Interviewer: Which surface of the target does the binder cover?

Designer: It lies along an exposed strand of the acyl-ACP thioesterase from Saprospirales and covers the neighboring aromatic and charged side chains. All structures and outcomes here are computed, not measured.

Interviewer: The target reads: MPTVNIYTELSEYACHVSIPVQWGNMDAFQHVNNVIYLGWVESARVKYFDEYLCKNNLNNLEVGPILAWQDCKYLFPVTYPDTAEVGFRVSEVKSDRILCEARIFSKKHNRLVAIANNVIMPYSIKSQSKTNIPLEWIDAIEELQG

The starting minibinder, of 72 residues, reads: GEEELEEAIKEAREALDNGEISFAVSKYVGDYPQYLEFTYPKGIEPFSKEDKEEEKEEFYEEMVETMKEFFS

Predicted complex (target, then binder):
């Protein structure tokens, strides 16, 4: 398995989180359980949307992001102790949804351990239905990544 | 390869038709098994029934494309 320079890899991603691996994240097989990886992706996704798109107002929105579906490639097992270095970015803005990509690296091993794709849809809290992507989200994504 | 992809596509269609909320495939790269997992969250209930079927088909198409890359 190839090693990488994590700093160089993360430079391709607008949003970063660094998460210490906990002993309790491991299951009976002595590796971090796959559901934990998805939680790491979620942490990065929340940071991206809250800090950059929603101006730290994610909990008081008229339109919020809903995860419609996701996939994850689990490429290398993670074990305690380690640090999960996560990069998150928008890969494409479509007419009615936002495609996002996350990559997770093991700091201990200097390796890519997972790649995740998220499909995010704007959801109106008031109407309880899918709605248009707020123009301020589009503007913020372009300013951050464009 | 091609045979692995064809079997995975068949299994993905079956999983989706059966209402599974997740589906996974694996391959062996050197000494390590790698996994690809798809999750279809239940939180789409606000969408209309017609929208739900359209999203399901789009999800299937994305699953197929992602599996093509995984097995390439």
């Amino acid at each position: 398995m190839p090693t990488v320079n994590i700093y160089t890899e993360l430079s391709e991603y607008a949003c970063h989180v660094s998460i210490p691996v906990q002993w309790g994240n491991m299951d009976a097989f002595q590796h971090v359980n796959n559901v934990i990886y998805l939680g790491w992706v979620e942490s990065a996704r929340v940071k991206y949307f809250d800090e950059y798109l929603c101006k730290n107002n994610l909990n008081n929105l008229e339109v919020g992001p809903i995860l419609a579906w996701q996939d994850c490639k689990y490429l290398f097992p993670v074990t305690y102790p380690d640090t999960a270095e996560v990069g998150f970015r928008v890969s494409e803005v479509k007419s009615d949804r936002i495609l996002c990509e996350a990559r997770i690296f093991s700091k201990k091993h200097n390796r890519l351990v997972a790649i995740a794709n998220n499909v995010i849809m704007p959801y109106s809290i008031k109407s309880q239905s899918k709605t248009n992507i707020p123009l301020e989200w589009i503007d913020a994504i372009e300013e951050l990544q464009g | 390869g091609e045979e692995e992809l064809e079997e995975a596509i068949k299994e993905a269609r079956e999983a989706l038709d059966n209402g599974e909320i997740s589906f996974a495939v694996s391959k062996y790269v050197g000494d390590y098994p790698q996994y690809l997992e798809f999750t279809y969250p239940k939180g789409i209930e606000p969408f209309s029934k017609e929208d739900k079927e359209e999203e399901k088909e789009e999800f299937y198409e994305e699953m197929v494309e992602t599996m093509k890359e995984f097995f390439s």

What do the binder mutations Q34A and Y40R do?

Designer: Together they are computed to be unfavorable. Alanine gives up the strand glutamine's packing and its hydrogen bond to the backbone of target L75. R40 gains contact with target W69, which apparently does not compensate.

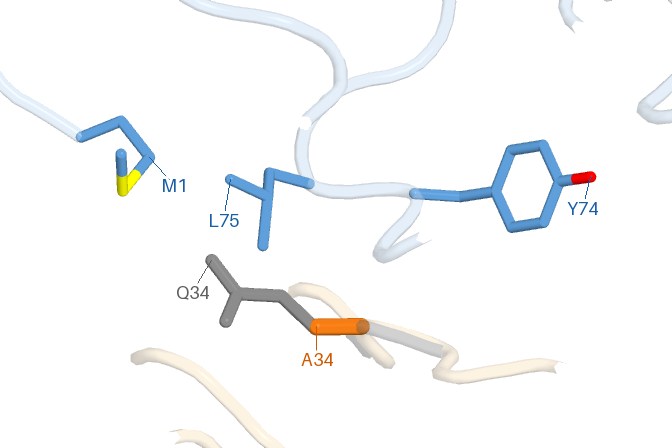
Q34A beside target M1, Y74 and L75, with the old side chain gray, the new one orange and target residues blue. Only one of the repeated predictions is pictured each time, with dashes for its possible hydrogen bonds; the description keeps to bonds found in a majority of the models.

Interviewer: And Y32F with E69R?

Designer: The pair comes out behind in the prediction. Position 32 still rests on target F76, but helix position 69 loses its salt bridge to target K73, plausibly a poor neighbor for arginine.

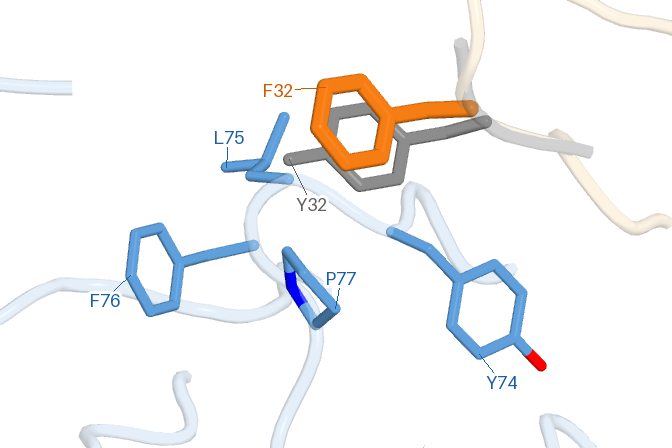
Y32F near target Y74, L75, F76 and P77, with the old binder laid onto the new pose.

Interviewer: What about Y35L and F59L?

Designer: The modelled interface deteriorates. The leucines keep the same target partners, Y74 and W69 respectively, so the contacts offer no clear explanation.

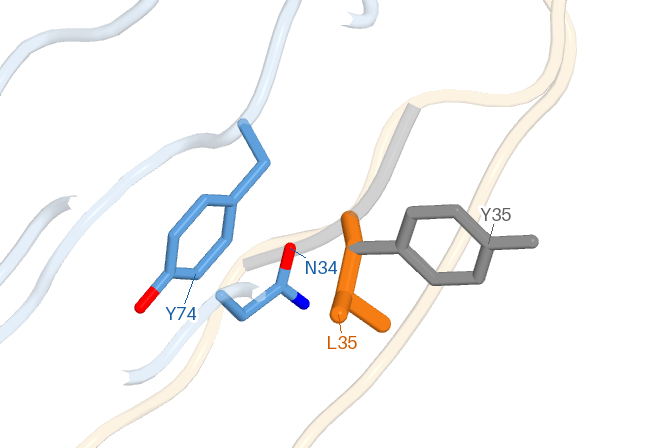
Y35L beside target N34 and Y74.

Interviewer: How does T39V fare with F59M?

Designer: The combination is predicted to be harmless, but no better, so the parent sequence, the best so far, stays. Valine keeps the backbone hydrogen bond to target Q70 and adds packing there, while methionine still meets target W69.

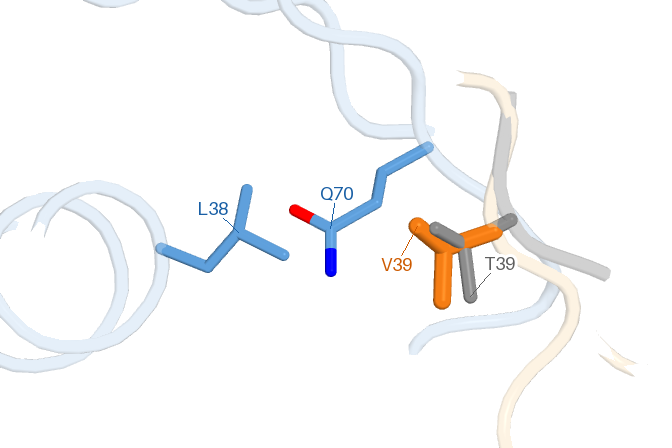
T39V beside target L38 and Q70.

Interviewer: And F59M alone?

Designer: It comes out about level in the prediction. In this setting, flexible, nonpolar methionine seems able to replace the ring against target W69. The parent sequence keeps F59.

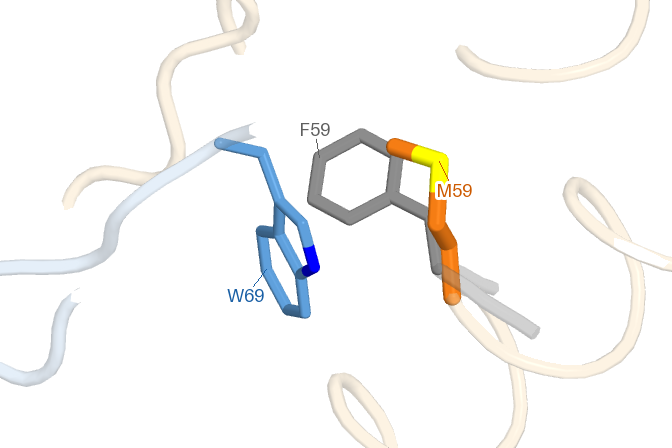
F59M beside target W69.

Interviewer: What happens with S22F, in the binder's first strand?

Designer: It is predicted to be very harmful, and no reliable complex emerges. S22 has no consistent contact with the target, so the bulky ring may instead disturb the binder's own fold.

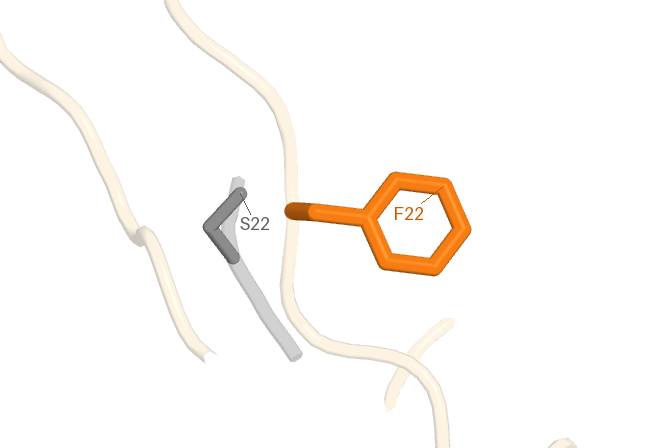
S22F laid onto the earlier design's pose, with no target residue close enough to draw.

Interviewer: And P41G, in the loop after the second strand?

Designer: This is predicted to boost binding, and it enters the parent sequence. Proline nestles against target L67, A68 and W69, whereas glycine forms a backbone hydrogen bond with A68. Glycine has flexibility and an amide hydrogen that proline lacks, which probably lets the strand pairing extend.

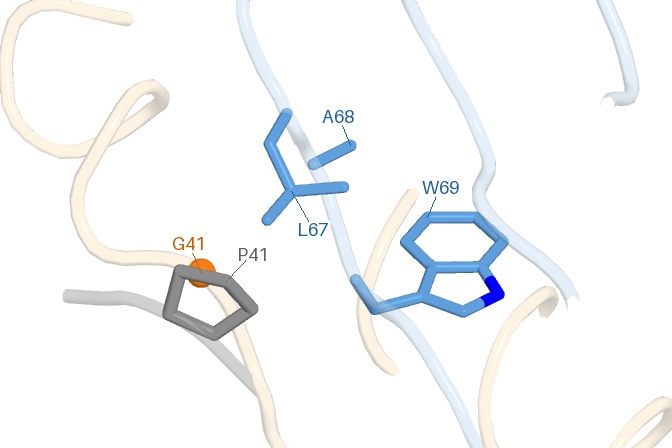
P41G beside target L67, A68 and W69.

Interviewer: What does F59M do on this background?

Designer: Here it is computed to be unfavorable. Methionine still touches target W69, but binder E37 loses its packing against target Y74. The contacts don't settle why, but a mutation tolerated in one parent sequence need not suit another.

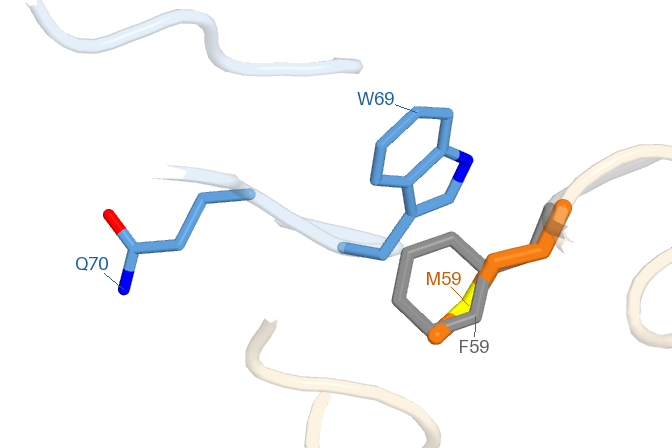
F59M beside target W69 and Q70.

Interviewer: How about T39Q?

Designer: It comes out behind in the prediction. Glutamine adds a hydrogen bond to target Q70, but the binder's P46 and F47 lose target Y123, and F47 also loses target K130. That loop packing may be worth more than the new bond.

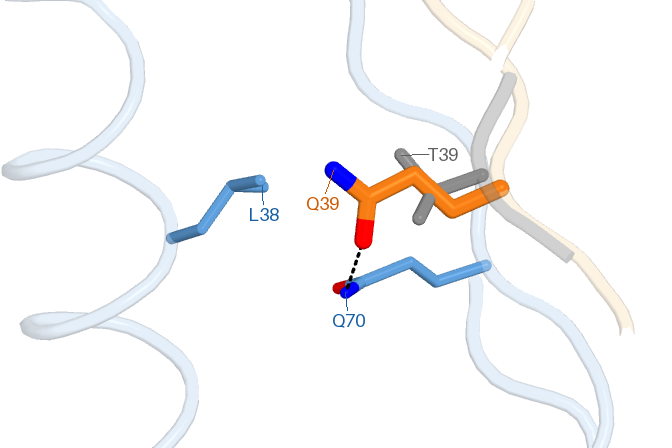
T39Q beside target L38 and Q70.

Interviewer: What comes of the round with F38E and E62L?

Designer: The modelled interface deteriorates sharply, leaving no trustworthy placement. In the parent sequence, F38 lies against target D71, while E62 only grazes target W69. A glutamate facing that aspartate could be repelled, though neither mutation is isolated.

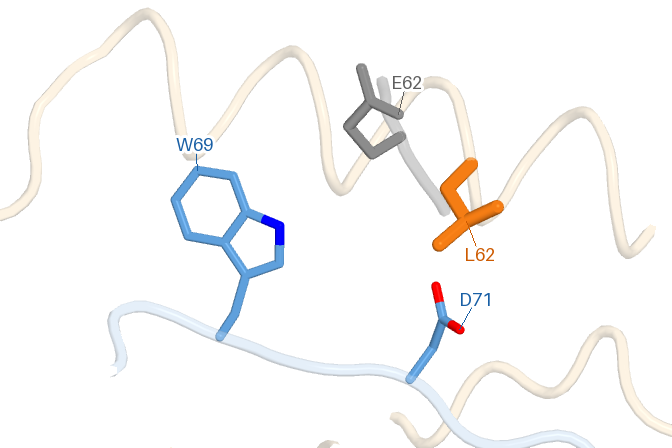
E62L laid onto the earlier design's pose, near target W69 and D71.

Interviewer: And Y32G with G41P?

Designer: They are predicted to diminish binding. Position 32 lets go of target F76, and proline forfeits the backbone bond to target A68. New polar contacts from binder D31 to target M1 and R111 appear insufficient to offset this.

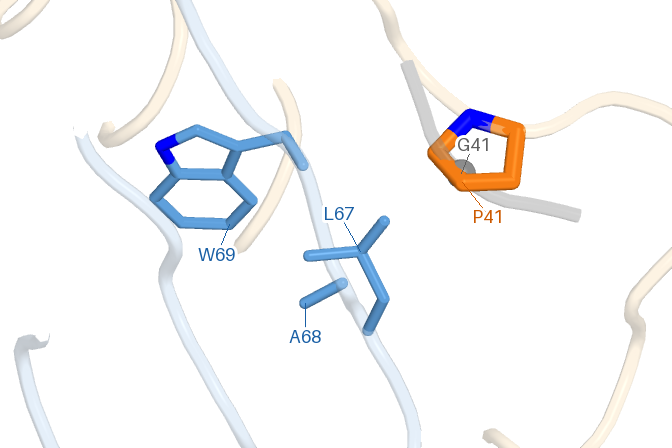
G41P beside target L67, A68 and W69.

Interviewer: What about F47T and E58A?

Designer: This round is predicted to be harmful. The binder's F47 spans target M121, Y123, S129 and K130, and its E58 leans on target W69. Neither smaller replacement holds a lasting contact, presumably for lack of reach.

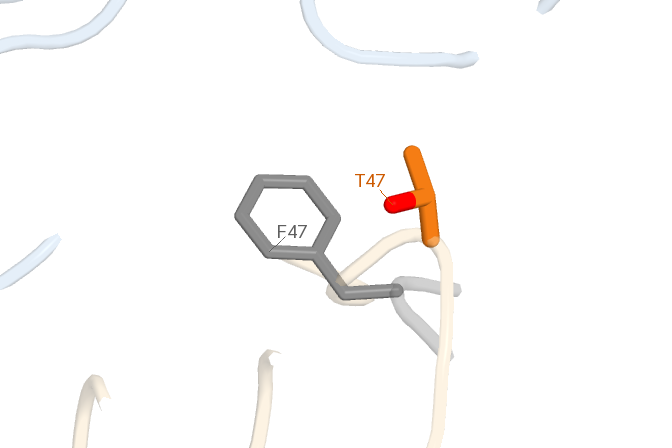
F47T with the old binder laid onto the new pose and no target residue close enough to draw.

Interviewer: And L36R with E37L, in the second strand?

Designer: They are computed to be strongly unfavorable, with no dependable binding arrangement. In the parent sequence, E37 pairs with the backbone of target C72 and both hydrogen bonds to and rests on target Y74. Leucine's side chain cannot form that bond, and arginine would sit near positive target K73. Either could contribute.

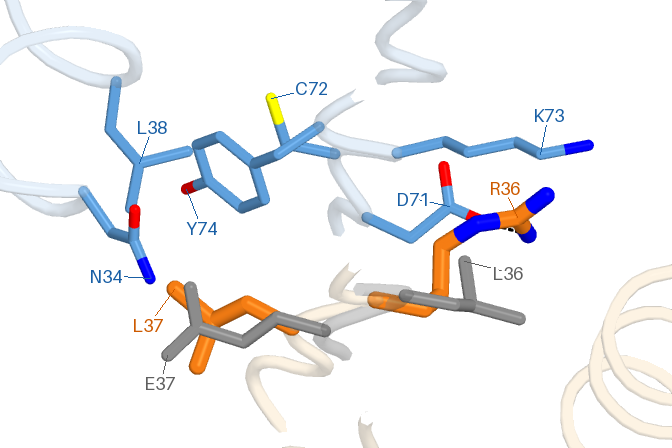
E37L and L36R near target N34, L38, D71, C72, K73 and Y74.

Interviewer: What does F47V do by itself?

Designer: It is predicted to diminish binding. Valine merely brushes target S129 where the ring covers a whole patch. Binder P46 also loses target Y123, and binder E55 its salt bridge to target R97, suggesting that the ring steadies its surroundings.

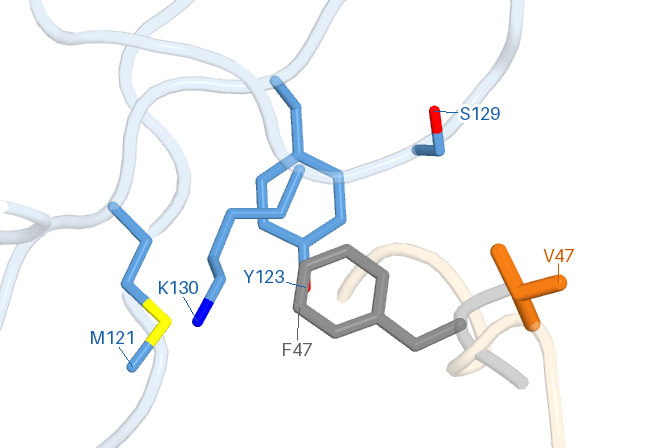
F47V near target M121, Y123, S129 and K130.

Interviewer: How do E55I and E62S, in the second helix, fare?

Designer: The modelled interface improves greatly, and both join the parent sequence. Isoleucine keeps the packing on target W69 and M121, shedding salt bridges to target R97 and K130 along with a like-charge approach to target D96. Serine settles against W69, which E62 only skims. This patch may prefer less negative charge, but neither mutation can take sole credit.

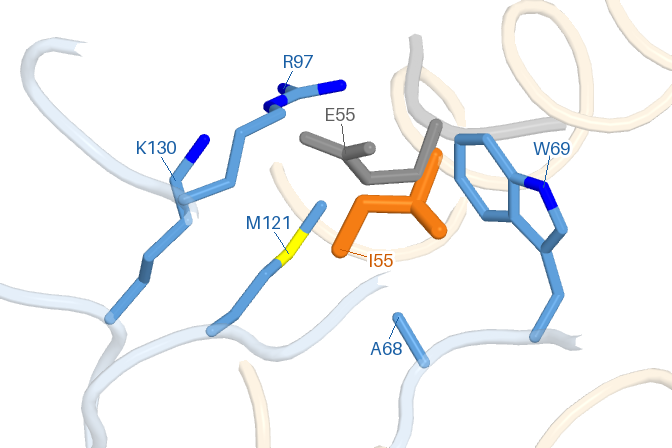
E55I beside target A68, W69, R97, M121 and K130.

Interviewer: And Y32R with Y40L?

Designer: The pair is predicted to be helpful and is carried forward. Arginine keeps only target F76 of the tyrosine's partners, losing target L75 and P77. Position 40 remains at the fringe of target A68 and W69. These contacts don't explain the gain.

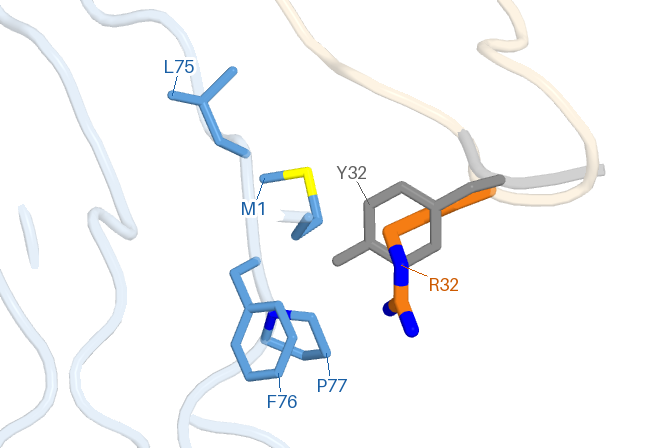
Y32R near target M1, L75, F76 and P77.

Interviewer: What about D51T and I55F?

Designer: They come out behind in the prediction. Threonine loses a faint contact with target K130. Phenylalanine keeps target M121 but trades target W69 for K130, so the ring may fit this spot less well than isoleucine.

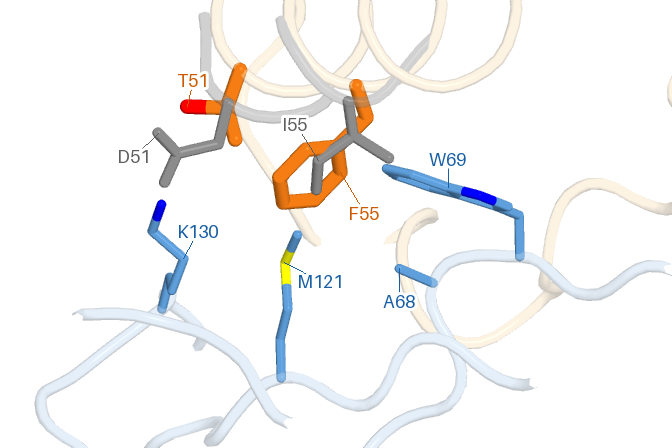
I55F and D51T near target A68, W69, M121 and K130.

Interviewer: Which design stands best overall?

Designer: The one carrying Y32R, Y40L, P41G, E55I and E62S. It comes out far ahead of the start in the prediction, with a confidently modelled interface.

Its sequence is: GEEELEEAIKEAREALDNGEISFAVSKYVGDRPQYLEFTLGKGIEPFSKEDKEEIKEEFYESMVETMKEFFS

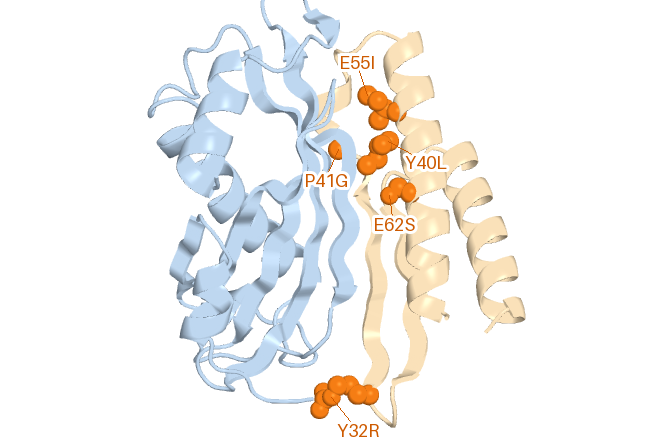
The final complex, with the target pale blue, the binder pale orange and side chains that differ from the start as orange spheres.

Interviewer: So what does this target want from a binder?

Designer: The predictions favor backbone pairing from binder Y35, E37, T39 and G41 to target Y74, C72, Q70 and A68, respectively, with glycine rather than proline at 41. Along that strand, they support keeping Q34, a hydrogen-bonding glutamate at 37 and an aromatic at 38, with R32 and L40 as a pair.

Beyond it, they favor a large ring at binder 47 against target Y123 and K130, and nonpolar I55 together with small S62, which join E58 and F59 around target W69. They disfavor shrinking 47 or putting a bulky ring at 22. Less certainly, because the mutations come in pairs, they argue against placing like charges beside target D71, K73 or D96.